The target is a four helix bundle protein from Bacteroidota.

Target sequence: MRDPNQFSFKNLIVWQKAMEFVSLSFDITENIAGHFRIKEQLESASASIAQNIAEGEGRISMKENIQYLYFARGSLYEAITLLIVLHRKGFITEEQLAKQENIGLEIVKMINQLVKRKKDQLGGK

Starting binder sequence: MTEKELKEAVKEFFEAARKIADAVEKEFDKLDSDEDEEKLIKAVEKTLEKYQKEFDDAFDKIVS

Co-folded model of the target and the binder:
Amino acid sequence: MRDPNQFSFKNLIVWQKAMEFVSLSFDITENIAGHFRIKEQLESASASIAQNIAEGEGRISMKENIQYLYFARGSLYEAITLLIVLHRKGFITEEQLAKQENIGLEIVKMINQLVKRKKDQLGGK
Amino acid sequence: MTEKELKEAVKEFFEAARKIADAVEKEFDKLDSDEDEEKLIKAVEKTLEKYQKEFDDAFDKIVS
């Protein structure tokens, strides 16, 4: 019998939404000429959302899991900030920004719900 | 979570991200090189690091 915890992050809706966010970020950067440093950072911050969610699920400690979920939220804030900058510079459309923002909100909500559930388990009361 | 709490969470999240973008956008308008872009990226990271807990606490209040 396989240990589902080693592959369980792929079943998390929040991880699936994070991967959707990553795919859209790469679609965006593929169509921007130049600005390689900012594009690299958007890609890295976007990928880190999914990576931190997956890393947290691999931790035995619930406190470590929560810490990685906070890291994922931080990466999302950075990615959204960079997208806003790119939009203000005219490199992406309002529709592209809004789509990423909507997915980002779903991710933040799911992360917060997971963190709350895990904190409740730690409190025991 | 109610629809009202969801709308408020949307507002708080993007207001935080927009404030960070506002703070660094002025620096970005003056950046004409890869080195300038690297400075912008570091400013975004530093600002996020500085306010991470404050943002997390604010969102925890609204969504929980």
């Amino acid at each position: 019998m396989r240990d589902p915890n080693q592959f369980s992050f792929k079943n998390l809706i929040v991880w699936q939404k994070a991967m959707e966010f990553v795919s859209l970020s790469f679609d965006i950067t593929e169509n921007i000429a130049g600005h390689f440093r900012i594009k690299e950072q958007l890609e890295s911050a976007s990928a880190s959302i999914a990576q931190n969610i997956a890393e947290g699920e691999g931790r035995i400690s619930m406190k470590e899991n929560i810490q990685y979920l906070y890291f994922a939220r931080g990466s999302l804030y950075e990615a959204i900030t960079l997208l806003i900058v790119l939009h203000r510079k005219g490199f992406i459309t309002e529709e592209q920004l809004a789509k990423q923002e909507n997915i980002g909100l779903e991710i933040v909500k799911m992360i917060n719900q997971l963190v709350k559930r895990k904190k409740d388990q730690l409190g025991g009361k | 979570m109610t629809e009202k709490e969801l709308k408020e969470a949307v507002k708080e999240f993007f207001e935080a991200a927009r404030k960070i973008a506002d703070a660094v956008e002025k620096e970005f308008d003056k950046l004409d090189s890869d080195e300038d872009e690297e400075k912008l990226i570091k400013a975004v990271e530093k600002t996020l690091e500085k306010y991470q807990k404050e943002f997390d606490d604010a969102f925890d209040k609204i969504v929980s």

All structures here are computed rather than measured, and each effect comes from comparing how well the predicted interfaces rate.

The first variant is D34G/V63T, in two loop positions of the binder. Asp34 lies against the target's Arg37, and Val63, near the C-terminus, against its Asn112. The predicted effect is negative, so the starting design remains the running best. Gly34 has no steady partner and Thr63 only grazes target Lys109. Weaker anchoring at both ends of the interface may be responsible, though the two edits cannot be separated.

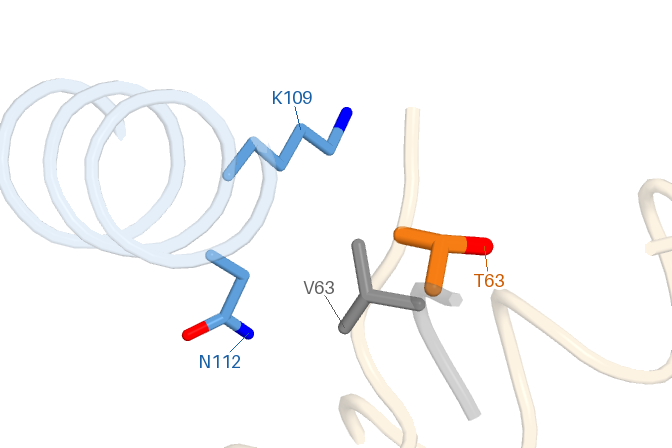
V63T near target Lys109 and Asn112, with the old side chain in gray, the new one in orange and target residues in blue. Dashes in these pictures mark polar contacts in a single prediction; the discussion ignores those that don't recur across predictions.

V44L/F59A/I62V changes the binder's second helix and tail. Val44 rests on target Thr81, Phe59 only brushes target Arg73, Tyr77 and Asn112, and Ile62 has no consistent contact. This is a large predicted gain, and all three edits are carried forward. Leu44 reaches the target's Glu78 and Leu82 as well as Thr81. Ala59 sits against Arg73, Val62 against Val108 and Lys109, and both make backbone hydrogen bonds to Asn112. Removing a bulky ring may let this end settle closer while the longer leucine fills space mid-helix, but no single edit can claim the credit.

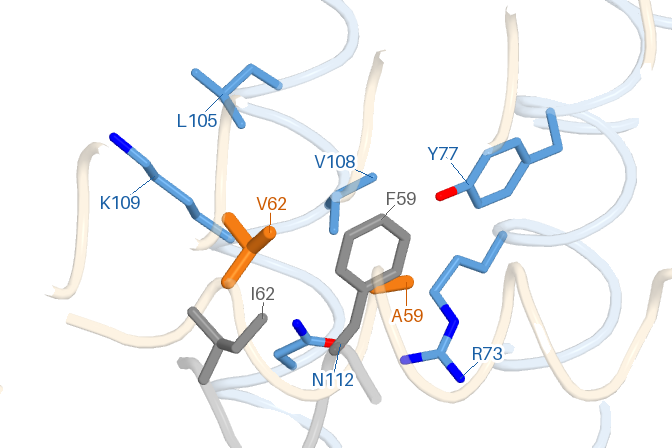
F59A and I62V with target Arg73, Tyr77, Val108, Lys109 and Asn112.

F55L replaces a second-helix phenylalanine that leans on the target's Tyr77. It is predicted to be beneficial and joins the running best. Leu55 keeps that contact, and its neighbours now engage the same tyrosine: binder Leu48 and Ala59 pack against it and Asp56 hydrogen bonds to it. The binder's Phe13 and Phe14 give up some contacts, but the smaller leucine seems to let the second helix fit better around the ring.

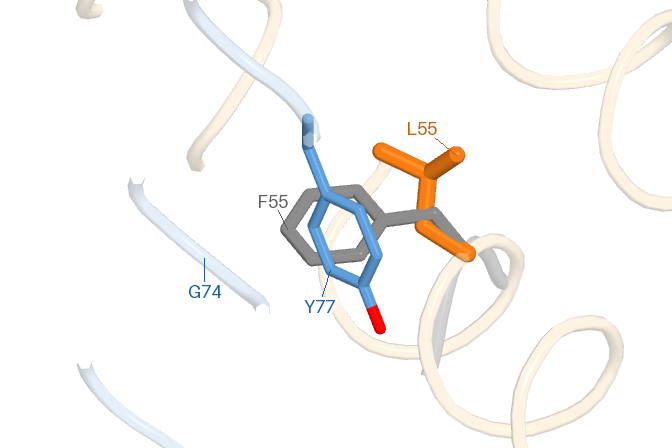
F55L beside target Gly74 and Tyr77.

In E38Q/I41K/V62A, the outgoing Glu38 forms a salt bridge with target Arg37, Ile41 lies against target Arg37 and Gln41, and Val62 covers target Leu105, Val108 and Lys109. The predicted loss is large, and the variant is dropped. The complex cannot be modelled with confidence, so there are no new contacts to read. Plausibly, removing an acid and adding a lysine beside Arg37 makes that patch repulsive, while alanine offers the tail less hydrophobic surface.

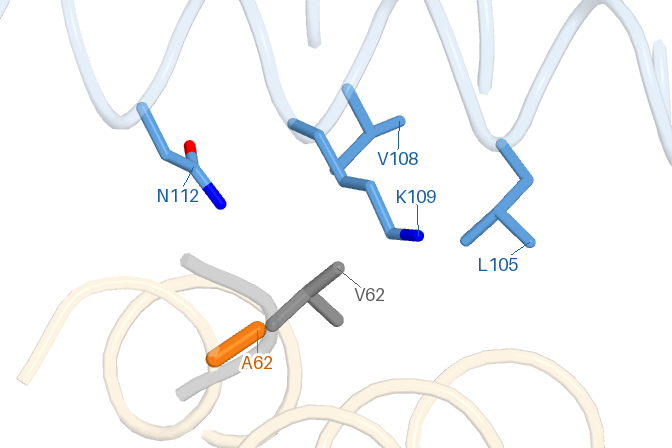
V62A with target Leu105, Val108, Lys109 and Asn112.

L55G/V63A shortens two side chains: Leu55, which sits on target Tyr77, and Val63, by now only skimming target Asn112. The pair is predicted to be very harmful and is not kept. Ala63 does settle against Asn112, but Gly55 hardly reaches Tyr77, and binder Asp56 loses its hydrogen bond to that residue. I suspect the glycine, which removes packing surface and tends to destabilize a helix, although it is not tested alone.

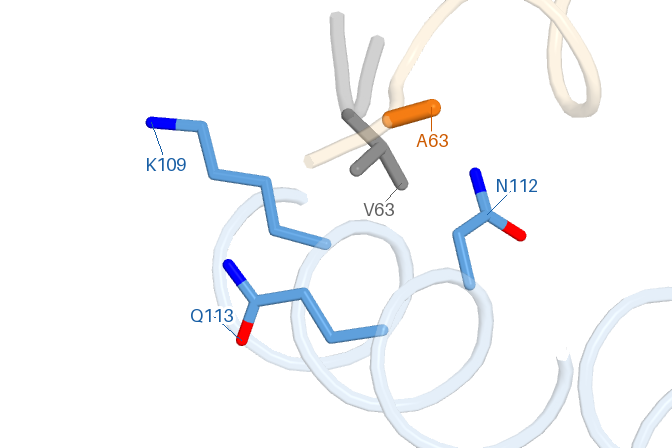
V63A near target Lys109, Asn112 and Gln113.

A59Q lengthens an alanine that touches the target's Arg73 and Tyr77 and makes a backbone hydrogen bond to its Asn112. The predicted effect is strongly negative, and alanine stays. Gln59 retains only the Arg73 contact, and far along the binder Asp29 loses its salt bridge to target Lys89. Together with the earlier phenylalanine, this suggests a tight spot where a larger side chain shifts the whole binder.

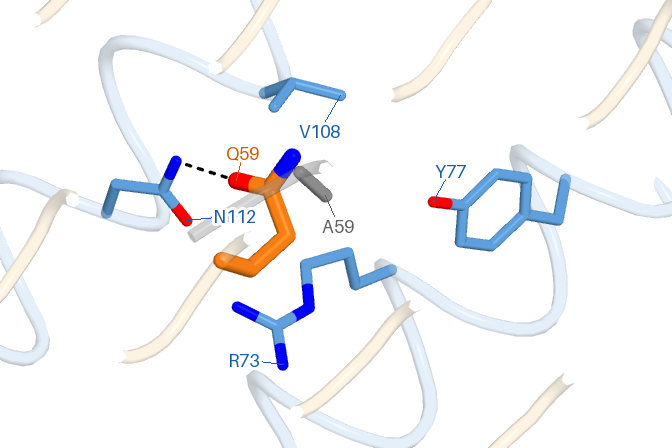
A59Q among target Arg73, Tyr77, Val108 and Asn112.

Next comes L44Y/Q52M. Leu44 is bedded on target Glu78, Thr81 and Leu82, while Gln52 just grazes target Tyr77. The result is a predicted loss, leaving the running best unchanged. Tyr44 hydrogen bonds to Thr81 and the backbone of Glu78, and Met52 packs against Tyr77, though binder Leu48 no longer does. The added contacts do not explain the result; crowding, or the cost of burying a hydroxyl, may outweigh them.

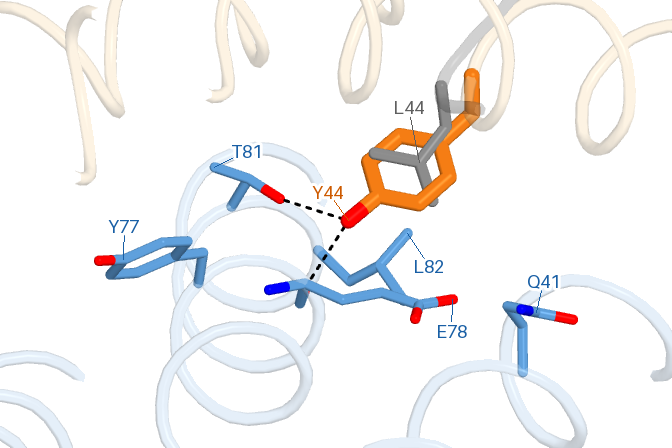
L44Y with target Gln41, Tyr77, Glu78, Thr81 and Leu82.

I20V trims one carbon from a first-helix residue that meets target Thr81. This is predicted to be helpful, and it is carried forward. Val20 still meets Thr81, and the only new interaction is a distant hydrogen bond from binder Asp34 to the backbone of target His35. A slightly closer seating is possible, but the contacts offer little explanation.

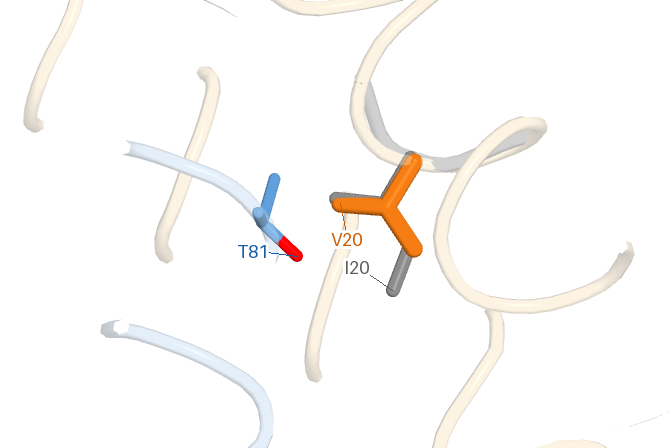
I20V against target Thr81.

V63K puts a positive charge in the tail, where Val63 has only a glancing contact with target Asn112. The edit is predicted to be neutral and is not adopted. Lys63 merely brushes target Lys109, so the position is probably too peripheral to matter much. Binder Arg18 also loses both its salt bridge to target Glu101 and its unfavourable proximity to target Arg88.

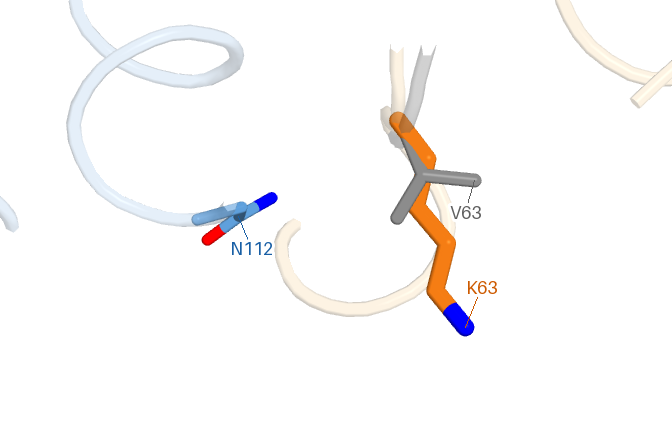
V63K beside target Asn112.

A16V enlarges a first-helix alanine with no steady contact on the target. No real change is predicted, and the running best stands. Val16 does not engage the target either, which likely explains the indifference, although a few contacts elsewhere drop away.

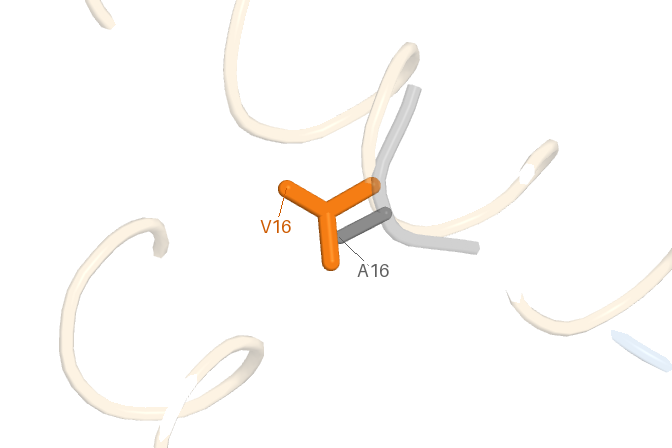
A16V, with no target residue close enough to be drawn.

E38D shortens the acid that pairs with the target's Arg37. It is predicted to be harmless but brings no gain, so glutamate stays. Asp38 forms the same salt bridge, suggesting that the flexible arginine can accommodate either length.

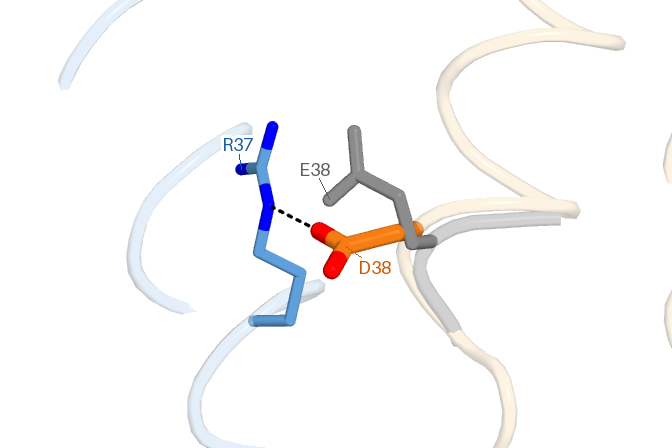
E38D with target Arg37.

R18E reverses a charge on the first helix. Arg18 lies on target Ile84 and pairs with target Glu101, but also sits near the like charge of target Arg88. The predicted effect is neutral, and the edit is set aside. Glu18 only skims Ile84 and Arg88 and makes no salt bridge. Relief from repulsion may roughly cancel the lost interactions.

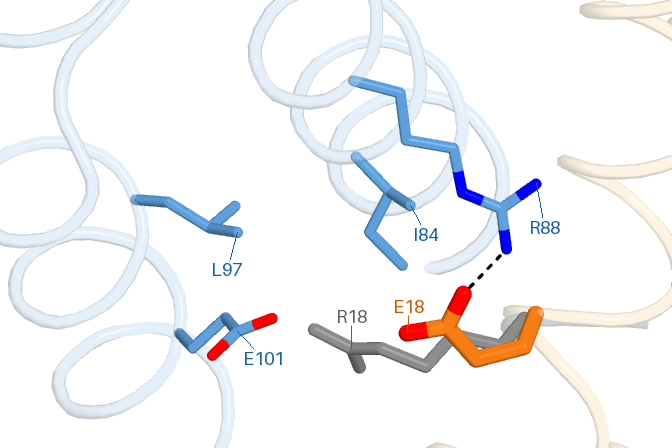
R18E among target Ile84, Arg88, Leu97 and Glu101.

I41L/D56L brings two leucines into the second helix. Ile41 contacts target Arg37 and Gln41, while Asp56 makes a salt bridge to target Arg73 and a hydrogen bond to target Tyr77. The variant is predicted to be strongly deleterious and is discarded. Leu41 keeps the same partners, whereas Leu56 can form neither polar bond and scarcely reaches Arg73. That makes the missing carboxylate the likelier cause, though a contribution from position 41 cannot be excluded.

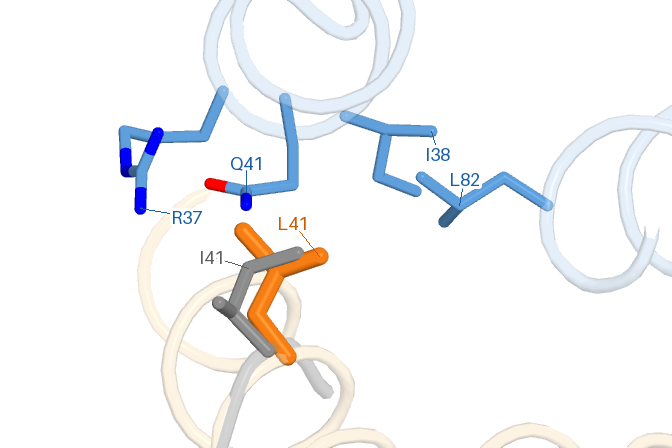
I41L with target Arg37, Ile38, Gln41 and Leu82.

S64Y changes the binder's C-terminal serine, which hydrogen bonds to target Gln113. Neither gain nor loss is predicted, so serine remains. Tyr64 trades that bond for packing against the target's Lys109, Met110 and Gln113. At a chain end that is probably mobile, the extra surface may count for little.

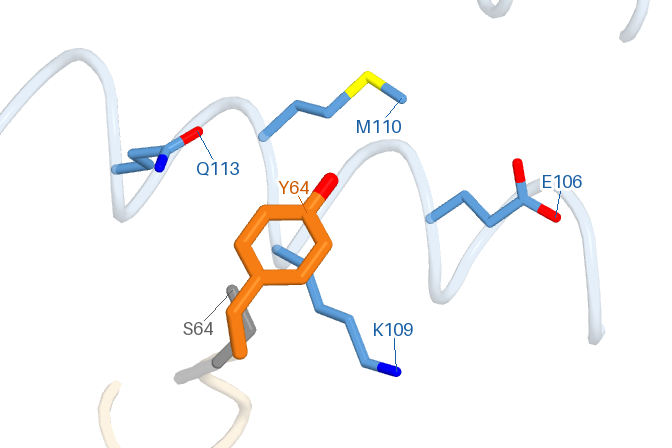
S64Y near target Glu106, Lys109, Met110 and Gln113.

A17L/R18D alters adjacent first-helix residues. Ala17 falls just short of packing on target Ile80, Thr81 and Ile84, and Arg18 still rests on Ile84, between the attraction of Glu101 and the repulsion of Arg88. The predicted effect is positive, and both edits enter the running best. Leu17 reaches the target's Tyr77 and Ile80, apparently filling a hydrophobic gap, while Asp18 forms a salt bridge with Arg88. Since glutamate at 18 was neutral, charge reversal alone seems insufficient; the leucine, the aspartate's particular geometry, or both may be responsible.

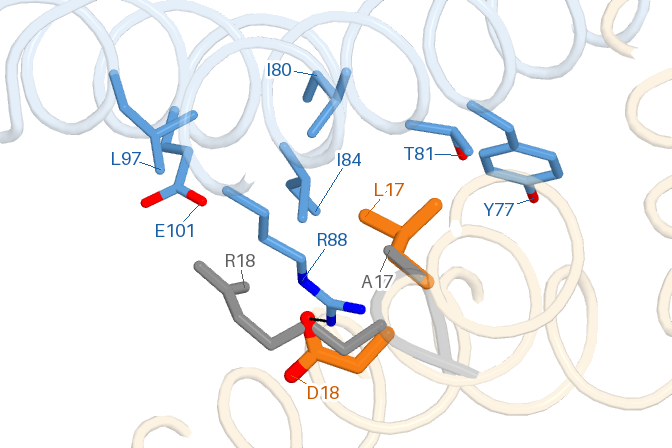
A17L and R18D with target Tyr77, Ile80, Ile84, Arg88 and Glu101.

V62I restores the original residue where Val62 packs against target Val108 and Lys109 and makes a backbone hydrogen bond to target Asn112. This is predicted to be neutral, and valine is retained. Ile62 makes all the same contacts, hinting that the earlier large gain owed more to V44L or F59A than to I62V.

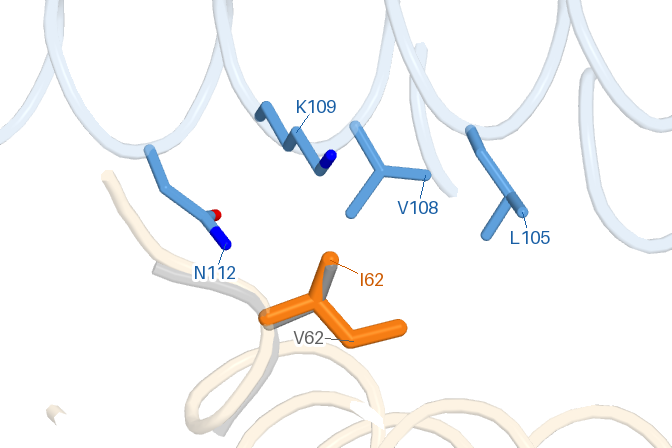
V62I with target Leu105, Val108, Lys109 and Asn112.

D22Y/F28Y/L48D touches both helices. Asp22 pairs with target Arg88, Phe28 nestles among target His35, Ile38, Val85, Lys89 and Phe91, and Leu48 lies across target Tyr77 and Glu78. A large loss is predicted, and none of the edits is kept. Tyr22 forfeits the salt bridge, and binder Asp18 loses its own. Tyr28 gains a hydrogen bond to His35 but leaves Val85 and Phe91. Asp48 finds no steady partner, perhaps repelled by Glu78. Any of these could contribute.

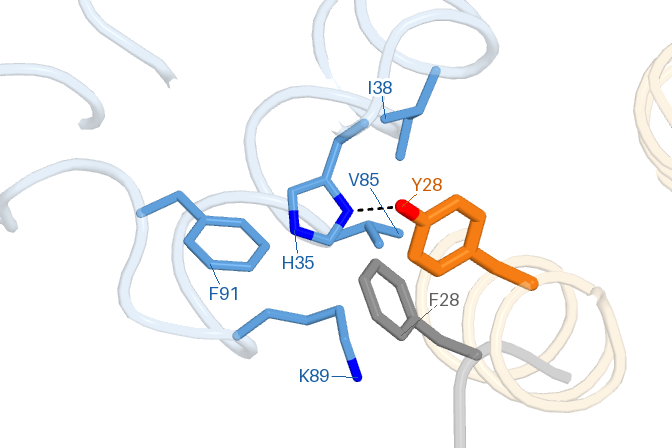
F28Y among target His35, Ile38, Val85, Lys89 and Phe91.

D60E/V62L/S64N makes conservative changes near the C-terminus. Asp60 pairs with target Arg73, Val62 contacts target Val108, Lys109 and Asn112, and Ser64 now only grazes target Gln113. The set is predicted to be harmless, without improving on the running best. Glu60 keeps the salt bridge, Leu62 holds Val108 and the backbone bond to Asn112, and Asn64 stays marginal. Preserving the chemistry appears to be enough here.

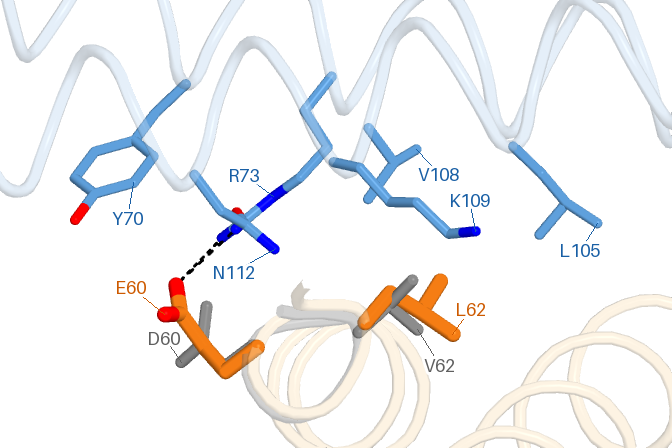
D60E and V62L with target Arg73, Val108, Lys109 and Asn112.

The best design overall carries A17L/R18D/I20V/V44L/F55L/F59A/I62V. It has a confidently modelled interface and represents a large predicted gain over the start.

Final binder sequence: MTEKELKEAVKEFFEALDKVADAVEKEFDKLDSDEDEEKLIKALEKTLEKYQKELDDAADKVVS

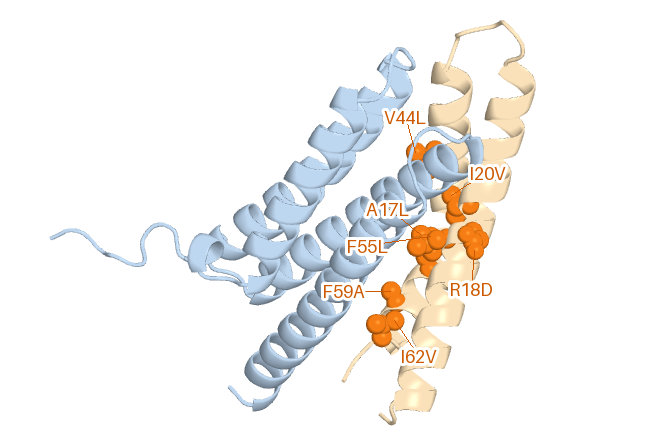
The final complex, with the target in pale blue, the binder in pale orange and side chains that differ from the start as orange spheres.

For this target, the predictions favor a closely fitted hydrophobic face centred on its Tyr77 and running past Ile80, Thr81, Ile84 and Val85. On the binder, Phe13 and leucines at 17, 48 and 55 surround that tyrosine, Leu44 and Val20 cover Thr81, and Phe28 occupies the pocket by target Ile38 and Phe91. Size seems to matter: the preferred designs have leucine over phenylalanine at 55, valine over isoleucine at 20, and a small alanine at 59. At 62, valine, isoleucine and leucine all serve to cover target Val108.

Around this face, the predictions favor acids opposite the target's basic residues: binder 38 for Arg37, 56 and 60 for Arg73, 18 and 22 for Arg88, and 29 for Lys89. Either acid works in the models at 38 and 60, while positions 16, 63 and 64 show some freedom. They disfavor a longer side chain at 59 and, on the less certain evidence of combined edits, glycine at 55, tyrosine at 44, charges at 41 or 48, and removing the acids at 22, 38 or 56.